The binder covers a patch of helices and loops on DNA polymerase III subunit chi from Pseudomonadota, where aromatic side chains and prolines lie among acidic residues and lysines.

Target sequence: MTDISFYQVMNATPASVDATLPALLNKALKSGKNVVVKCPSVERMERLDEALWTFKEDSFLPHGTQADKLAEKQPIYLTTEDENPNGAEILVVISGATSADFSSYERVMDMFEASDIQKQNARKRWKDLKSKGYPLAYFAHKDGKWSKEA

Starting 85-residue minibinder: SREELREALGVARKALAEKMPRYADELDEDDLLSEAQDKPGYPGANALKVLHEQLVSRFDLTDDERRELRRFMRDAYREVYREPR

A model of the two together, with the target as the first chain:
């Protein structure tokens, strides 16, 4: 059964996703799991791509995007499309992106900014998924810590 | 494969010798390959992760060296695994 978790980052800007997501991705890599990150646009994908190289002074998160050839060799794969070329167990959707195919993943993480519009749209996605019987969890990031809200 | 691991390490070790020569001779390629083969996940990414982890954990890198390491790890990974379509 696919587990779905919603993650509200601290503030309303995409920079808050870029600051928070890398730690989750690093944890997935350490467990040997592959990840697809579904982005809402090519521009957003490109900004996340750059952020993942530079989020800490000594960070190294191997990843590629849909602009690269060797998608199947990427432990973390950034895309704007509904695809899983690297055999990922984990799907991350960011900044209001959607996916038509959650059930093929072990886990889905929906990470969104704390703007009024993003929160409202996340509540709509939550209600829809809950009505379909998915197990759901909701976390808010506050003062550097995740707090379970539901 | 071990060949894929060795190729990825070769790219990174060449860059290391140019950018951070102080540390290049301190690493044993066979140790890096053996550790990388034992990790779950993709072999090439694992080889570069092991290299990165050894550099960060075994040496007291300055902040400038940490940023330089980050750049060369990115560039090495891009050369091997991020060929544009």
């Amino acid at each position: 059964m696919t587990d779905i978790s919603f993650y509200q980052v601290m503030n309303a800007t995409p920079a808050s996703v870029d600051a928070t997501l890398p730690a989750l991705l690093n944890k997935a890599l350490k467990s040997g799991k592959n990840v697809v990150v579904k982005c809402p646009s090519v521009e957003r994908m490109e900004r996340l791509d750059e952020a993942l190289w530079t989020f800490k002074e000594d960070s190294f998160l191997p990843h590629g995007t849909q602009a690269d050839k060797l998608a199947e060799k990427q432990p973390i794969y950034l895309t704007t499309e509904d695809e899983n070329p690297n055999g990922a167990e984990i799907l991350v959707v960011i900044s209001g992106a959607t996916s038509a195919d959650f059930s093929s993943y072990e886990r889905v993480m929906d990470m969104f900014e704390a703007s009024d519009i993003q929160k409202q749209n996340a509540r709509k996605r939550w209600k829809d998924l809950k009505s379909k019987g998915y197990p759901l969890a909701y976390f808010a990031h506050k003062d550097g810590k995740w707090s379970k809200e539901a | 494969s071990r060949e894929e691991l060795r190729e990825a390490l070769g790219v990174a070790r060449k860059a290391l010798a140019e950018k951070m020569p102080r540390y290049a001779d301190e690493l044993d390629e066979d140790d890096l390959l053996s550790e990388a083969q034992d990790k779950p996940g993709y072999p090439g990414a694992n080889a570069l992760k092991v290299l990165h982890e050894q550099l960060v954990s075994r040496f007291d890198l300055t902040d400038d060296e940490r940023r330089e390491l980050r750049r060369f790890m990115r560039d090495a990974y891009r050369e091997v695994y991020r060929e544009p379509r």

All structures and binding effects here are computational predictions, with nothing measured in the laboratory. Each candidate is made from, and compared with, the incumbent, the best design so far. Residues belong to the binder unless marked as the target's.

## Candidate 1

What does Tyr42→Phe + Pro84→Leu do?

It is expected to reduce affinity, so the starting design stays. Loop residue Tyr42 hydrogen-bonds to the target's Asn34 and the backbone of its Glu72 and Asn86, whereas phenylalanine only rests against target Lys73. Position 84 contributes little contact either way. The missing hydroxyl may explain the loss, though neither substitution is tested alone.

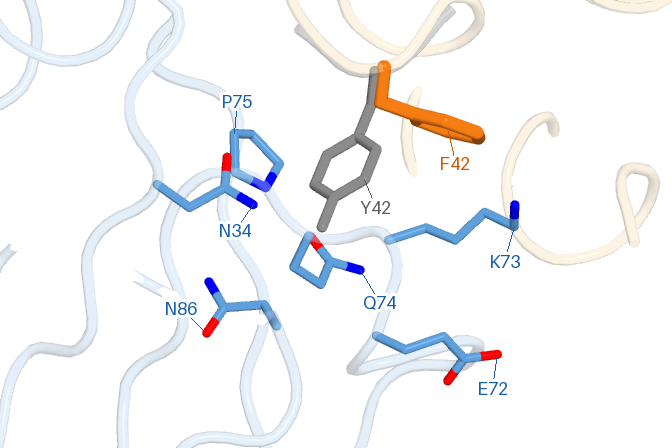
Tyr42→Phe, with the old side chain gray, the new one orange, and target residues including Asn34, Lys73 and Asn86 blue. These views use one predicted model apiece and draw its polar contacts as dashes; a bond that most other predictions lack is treated as absent in the text.

## Candidate 2

How does Arg70→Glu + Arg85→Val fare?

This candidate is predicted to bind worse and is dropped. In helix 5, Arg70 hydrogen-bonds to the backbone of target Thr54 and Lys56; glutamate shifts to target Ser59 and Phe60. That places a negative charge beside target Asp58, probably unfavorably. Val85 keeps the terminal packing but loses some hydrogen bonding.

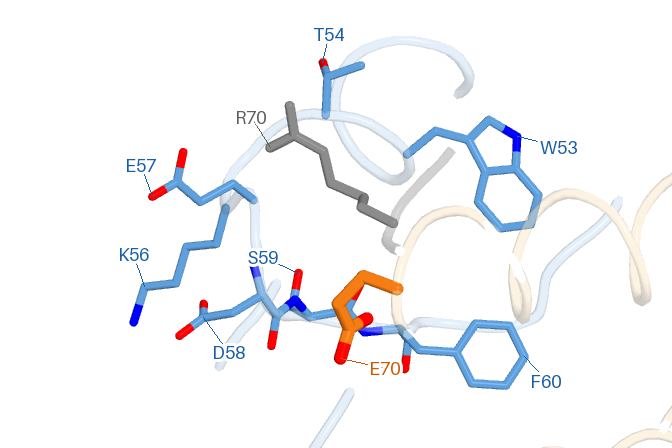
Arg70→Glu near target Thr54, Lys56, Asp58 and Ser59.

## Candidate 3

What follows from Leu48→Asp + Arg66→Tyr + Arg74→Tyr + Arg78→Tyr?

The modelled interaction gets far weaker, and the binder cannot be placed reliably. In the incumbent, which stays, Leu48 lies against target Phe60, while the arginines meet target Asp58, Trp53 and Glu50. Putting a charge against an aromatic ring and removing salt bridges could both hurt.

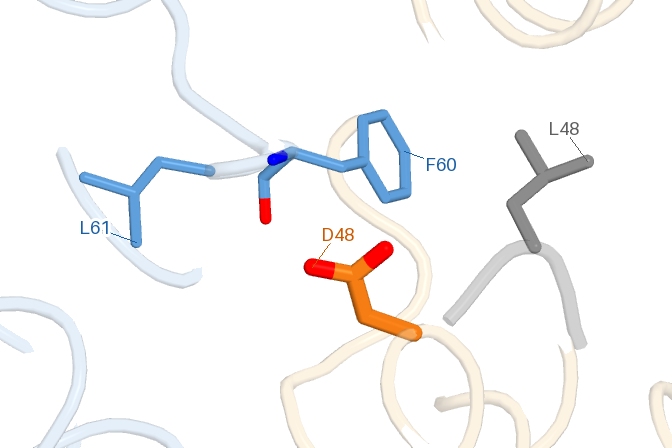
Leu48→Asp beside target Phe60 and Leu61, with the candidate laid onto the earlier design's pose.

## Candidate 4

How does Leu48→Ile + His52→Tyr compare?

It is expected to be a much weaker binder and is discarded. Both original helix 4 residues touch target Phe60, and His52 also hydrogen-bonds to the backbone of target Asp58. Different branching or a larger ring may fit poorly, but the new arrangement is too uncertain to tell.

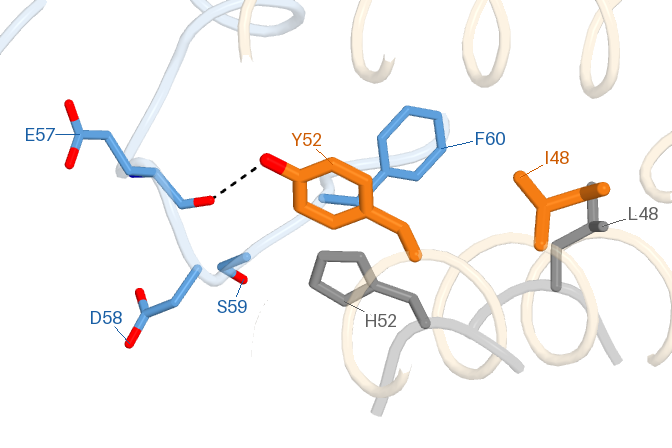
Leu48→Ile + His52→Tyr near target Asp58 and Phe60.

## Candidate 5

What happens with Asp63→Pro + Tyr81→Leu + Pro84→Leu + Arg85→Gln?

The set is expected to enhance affinity, and this candidate becomes the incumbent. Proline removes a negative charge close to target Glu57, plausibly easing repulsion. Leu81 and Gln85 settle against target Leu70, giving up their predecessors' hydrogen bonds, while Leu84 only grazes target Lys73. No single substitution can take the credit.

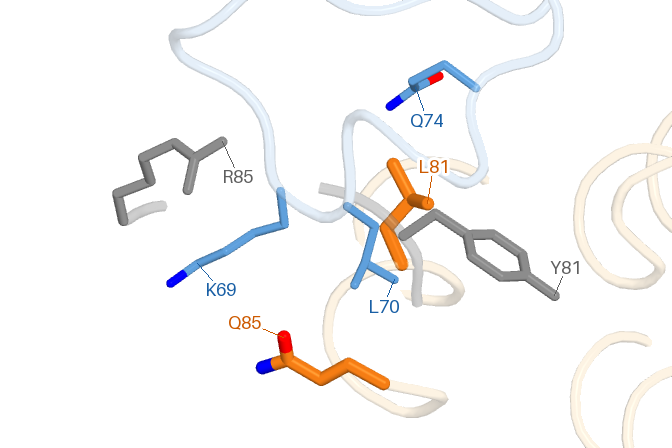
Tyr81→Leu + Arg85→Gln near target Lys69, Leu70 and Gln74, with the old binder laid onto the new pose.

## Candidate 6

Does Pro40→Ile + Lys49→Ile + Arg67→His + Gln85→Val help or hurt?

Predicted binding is far worse, so the incumbent stands. Ile49 keeps its packing but loses hydrogen bonds to target Asn26 and Phe60. His67 gives up the salt bridge to target Glu57, Ile40 scarcely reaches target Gly32, and Val85 still meets target Leu70. These effects cannot be separated here.

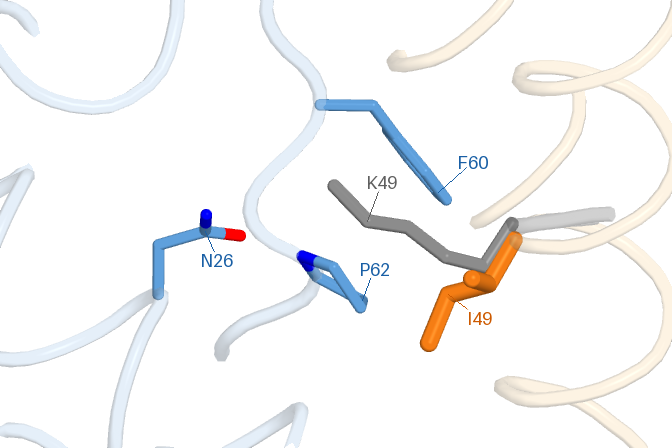
Lys49→Ile beside target Asn26, Phe60 and Pro62.

## Candidate 7

What is the effect of Arg66→Lys + Arg70→Gln?

The modelled interaction gets weaker, and the pair is dropped. Lys66 still lies along target Glu57 and Asp58 but lacks arginine's salt bridge. Gln70 trades the backbone bond at target Thr54 for bonds to target Trp53 and Ser59. These may not compensate for losing positive charge near an acidic loop.

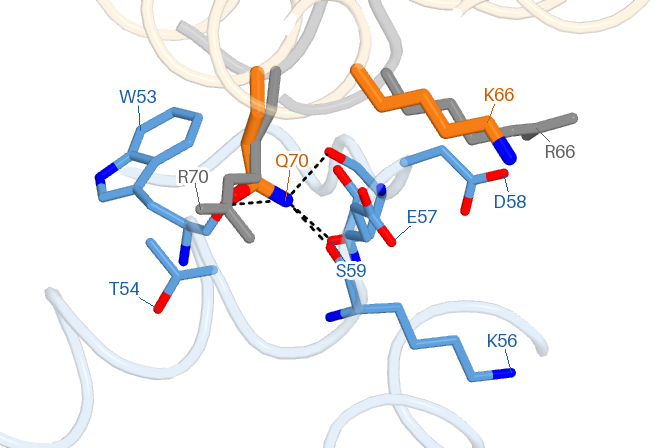
Arg66→Lys + Arg70→Gln near target Trp53, Thr54, Asp58 and Ser59.

## Candidate 8

Where does Tyr77→Val + Leu84→Gln lead?

It is expected to reduce affinity sharply and is rejected, with no dependable bound structure. Tyr77 in helix 5 nestles among target Trp53, Phe60 and Pro62 and hydrogen-bonds to target Gln74. Since Leu84 makes little contact, losing the ring is the likelier cause.

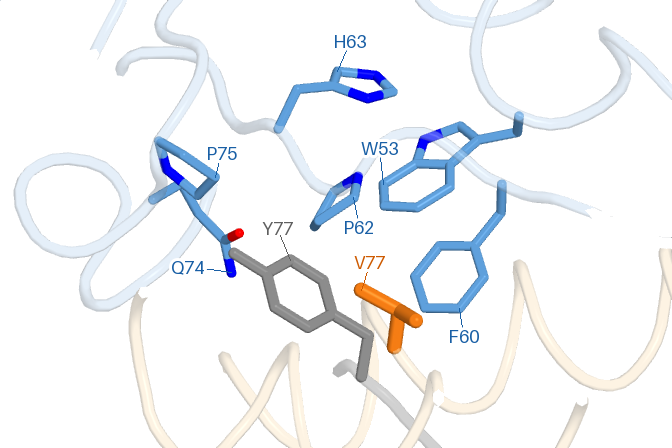
Tyr77→Val among target Trp53, Phe60, Pro62 and Gln74.

## Candidate 9

How does Tyr42→Gly + Leu48→Phe + Lys49→Arg + Val56→Leu perform?

A weaker binder is expected, and the incumbent remains. Glycine loses the contact with target Lys73 and may loosen the binder's loop. Arg49 reaches target Leu29 instead of Asn26, while Phe48 and Leu56 keep the same partners. Salt bridges to target Asp58 and Glu50 also disappear, leaving several possible causes.

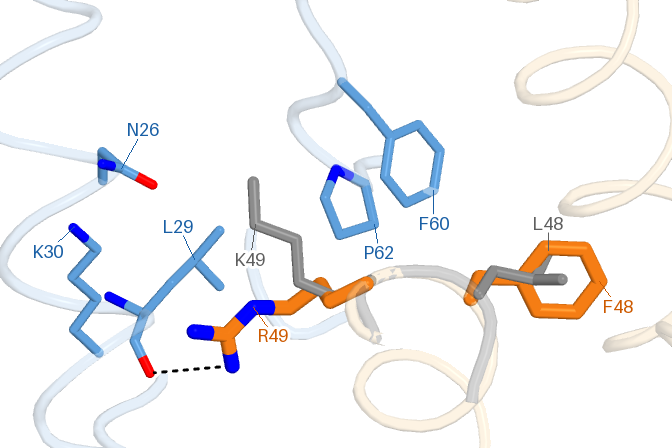
Leu48→Phe + Lys49→Arg near target Asn26, Leu29 and Phe60.

## Candidate 10

What does Pro40→Phe do alone?

It is predicted to bind far worse, so proline stays. Phenylalanine keeps the contact with target Gly32 and adds target Leu29, so the contacts do not explain the result. Proline's constrained backbone may help shape this binder loop.

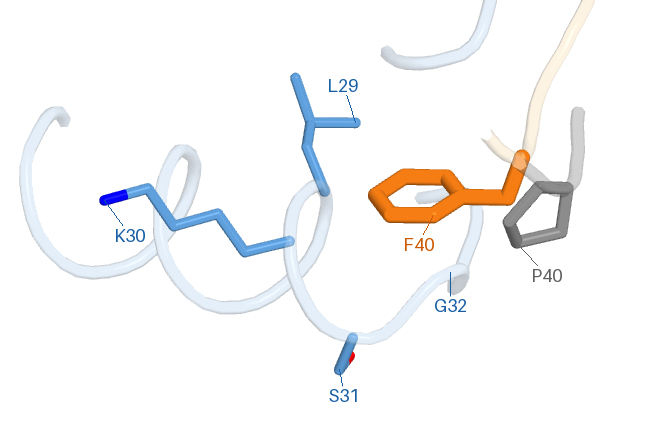
Pro40→Phe beside target Leu29 and Gly32.

## Candidate 11

What comes of His52→Tyr + Pro63→Glu + Leu81→Tyr + Gln85→Arg?

The modelled interaction gets much weaker, with no trustworthy placement, and nothing is kept. Tyrosine again replaces the histidine bonded to target Asp58, and Glu63 may restore repulsion with target Glu57. Positions 81 and 85, which meet target Leu70 in the incumbent, revert to their starting residues. Any of these could contribute.

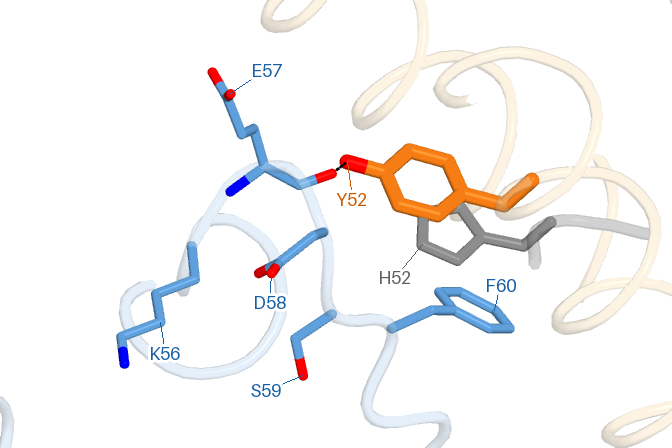
His52→Tyr near target Asp58, Ser59 and Phe60.

## Candidate 12

How does Tyr42→Phe + Met73→Arg + Tyr77→Phe + Arg78→Pro turn out?

The combination is expected to reduce affinity greatly and is set aside. Its bound position is uncertain, but chemistry suggests hazards: arginine brings charge where Met73 touches target Phe60, Phe77 lacks the hydroxyl for bonding to target Gln74, and proline may disrupt helix 5.

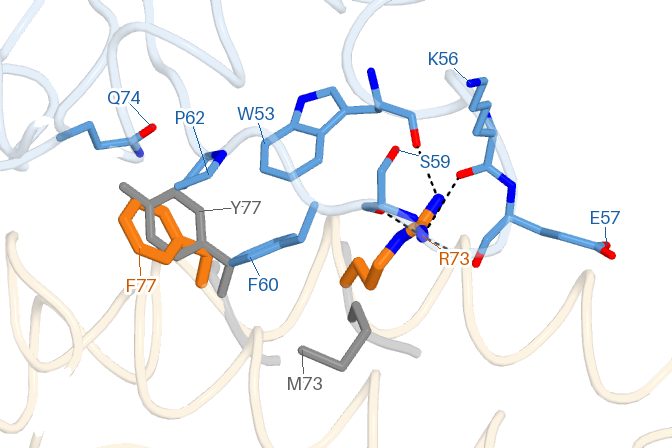
Met73→Arg + Tyr77→Phe near target Trp53, Phe60 and Gln74.

## Candidate 13

What changes with Arg78→Lys?

The design is predicted to bind better and becomes the incumbent. Arg78 has no lasting target contact in the previous incumbent, whereas lysine lies against target Trp53 and forms a salt bridge with target Asp68. Its flexible hydrocarbon stem and charged tip appear to suit an aromatic ring beside an acid.

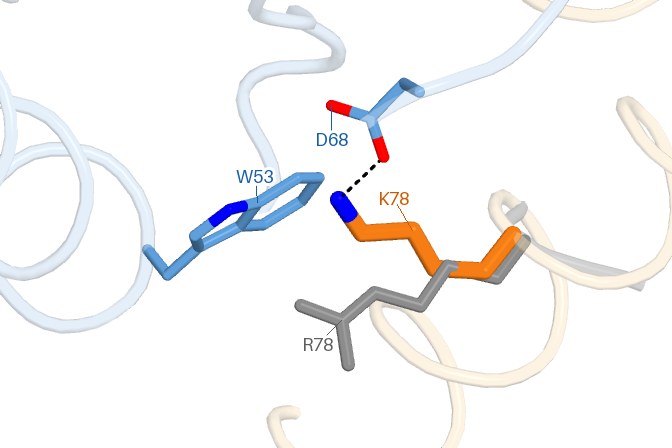
Arg78→Lys beside target Trp53 and Asp68.

## Candidate 14

How does Lys49→Ile fare by itself?

Predicted affinity is about the same, and Lys49 stays. Isoleucine loses the hydrogen bond to target Asn26 but touches target Leu29 as well as Phe60 and Pro62, perhaps an even trade. This suggests that candidate 6 suffers mainly from its other substitutions.

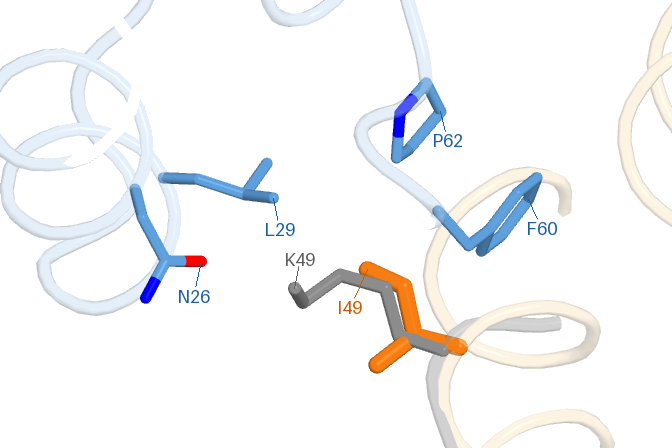
Lys49→Ile among target Asn26, Leu29, Phe60 and Pro62.

## Candidate 15

What results from Tyr42→Phe + His52→Phe?

This is expected to be a weaker binder and is not kept. Phe42 preserves the contact with target Lys73. Phe52 lies along target Asp58, Ser59 and Phe60 but cannot make histidine's hydrogen bond, a plausible cost. Salt bridges from Arg66 and Arg74 are also lost.

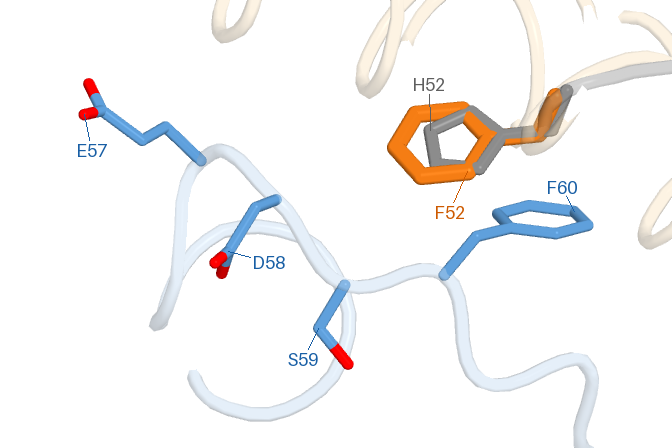
His52→Phe near target Asp58, Ser59 and Phe60.

## Candidate 16

What does Tyr77→Ile do?

Binding is predicted to be far worse, with no reliable placement, so tyrosine stays. Isoleucine is hydrophobic but probably cannot span target Trp53, Phe60 and Pro62, and its side chain cannot hydrogen-bond to target Gln74. This single substitution supports the reading of candidate 8.

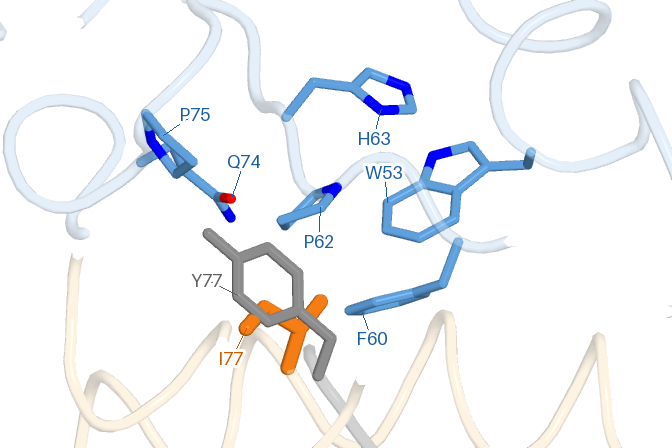
Tyr77→Ile among target Trp53, Phe60, Pro62 and Gln74.

## Candidate 17

Does Tyr42→Phe + Arg66→Lys help or hurt?

The modelled interaction gets stronger, making this the incumbent. Phe42 still meets target Lys73, and unlike in candidate 1, the tyrosine it replaces has no target hydrogen bonds to lose. Lys66 stays against target Glu57 and Asp58 without the salt bridge, while Leu81 gains contact with target Asp68. These contacts do not clearly explain the gain, and neither substitution is isolated.

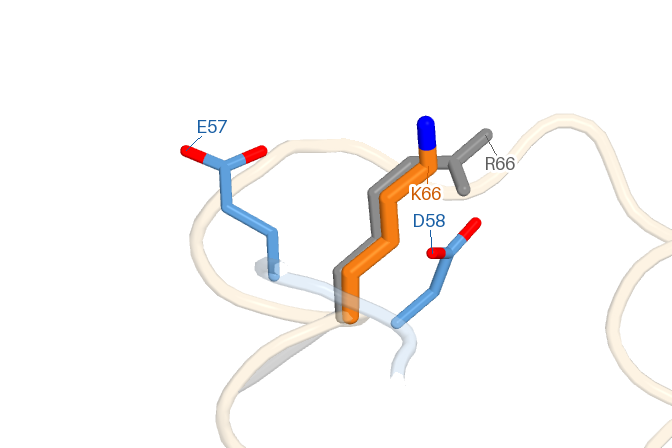
Arg66→Lys beside target Glu57 and Asp58.

## Candidate 18

How does Arg70→His + Leu81→Tyr compare?

The pair is expected to reduce affinity greatly and is dropped. His70 bonds to the backbone of target Lys56 and Ser59 but leaves target Glu57 and is probably mostly uncharged. Tyr81 shifts from target Asp68 toward target Lys73, whose salt bridge with binder Glu4 disappears. Pro40 and Ala45 also lose contacts, suggesting a wider disturbance.

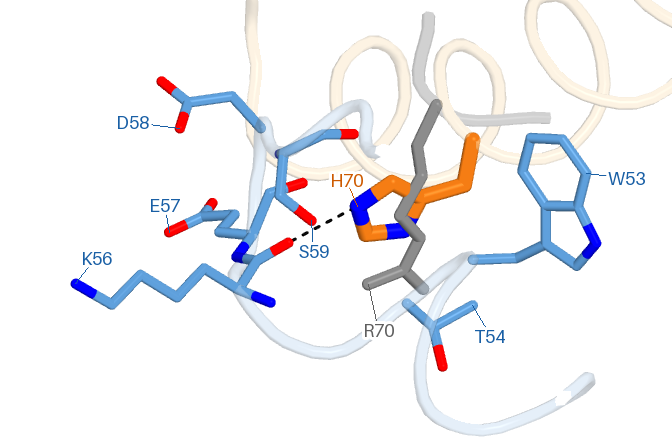
Arg70→His near target Thr54, Lys56, Glu57 and Ser59.

## Candidate 19

What happens with Lys66→Arg + Leu81→Phe?

It is predicted to bind worse, and the incumbent holds. Arg66 regains its salt bridge with target Asp58, but Phe81 exchanges target Asp68 for Lys73, and Ala45 leaves target Pro62. As in candidate 18, a ring at position 81 may unsettle the fit.

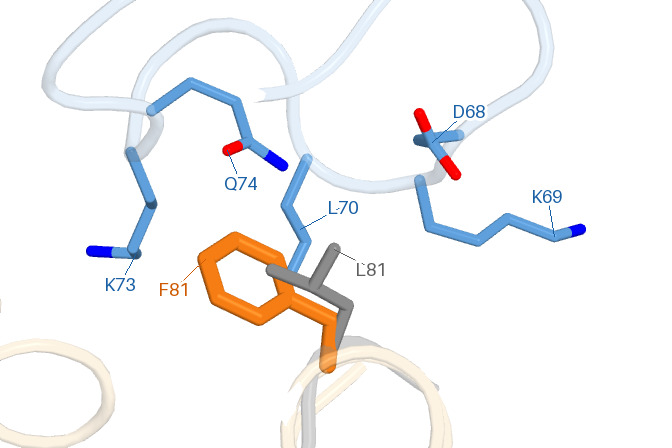
Leu81→Phe near target Asp68, Leu70, Lys73 and Gln74.

## The resulting design

Candidate 17 is the best overall and is predicted to bind far better than the start. It carries Tyr42→Phe + Asp63→Pro + Arg66→Lys + Arg78→Lys + Tyr81→Leu + Pro84→Leu + Arg85→Gln.

Final sequence: SREELREALGVARKALAEKMPRYADELDEDDLLSEAQDKPGFPGANALKVLHEQLVSRFDLTPDEKRELRRFMRDAYKEVLRELQ

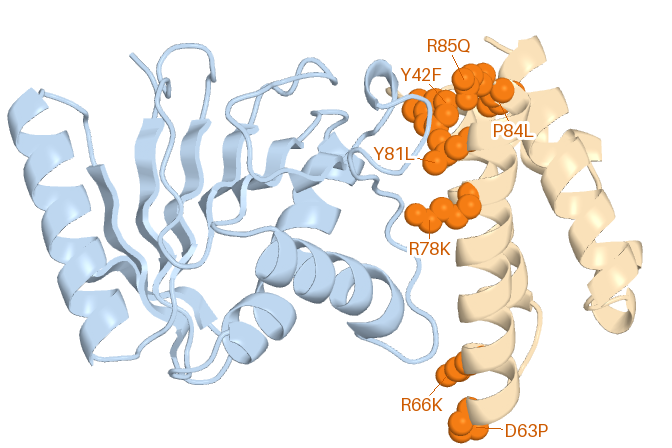
The whole final complex, with the target pale blue, the binder pale orange, and side chains that differ from the start as orange spheres.

## What this target wants

The predictions favor a hydrophobic center, with Tyr77 among target Trp53, Phe60 and Pro62, and Leu48 and Met73 against target Phe60. Beside it, they favor His52 and Arg70 hydrogen-bonding to the target's backbone, Lys78 reaching target Asp68, and proline at loop position 40. Leucine at 81 and an uncharged residue at 63 also look useful, though only from combined substitutions. Position 49 accepts lysine or isoleucine.

They disfavor branched aliphatic residues at 77 and phenylalanine at 40. Less certainly, because other substitutions accompany them, they argue against charges at 48 or 73, larger rings at 52, aromatics at 81 and replacing Arg70.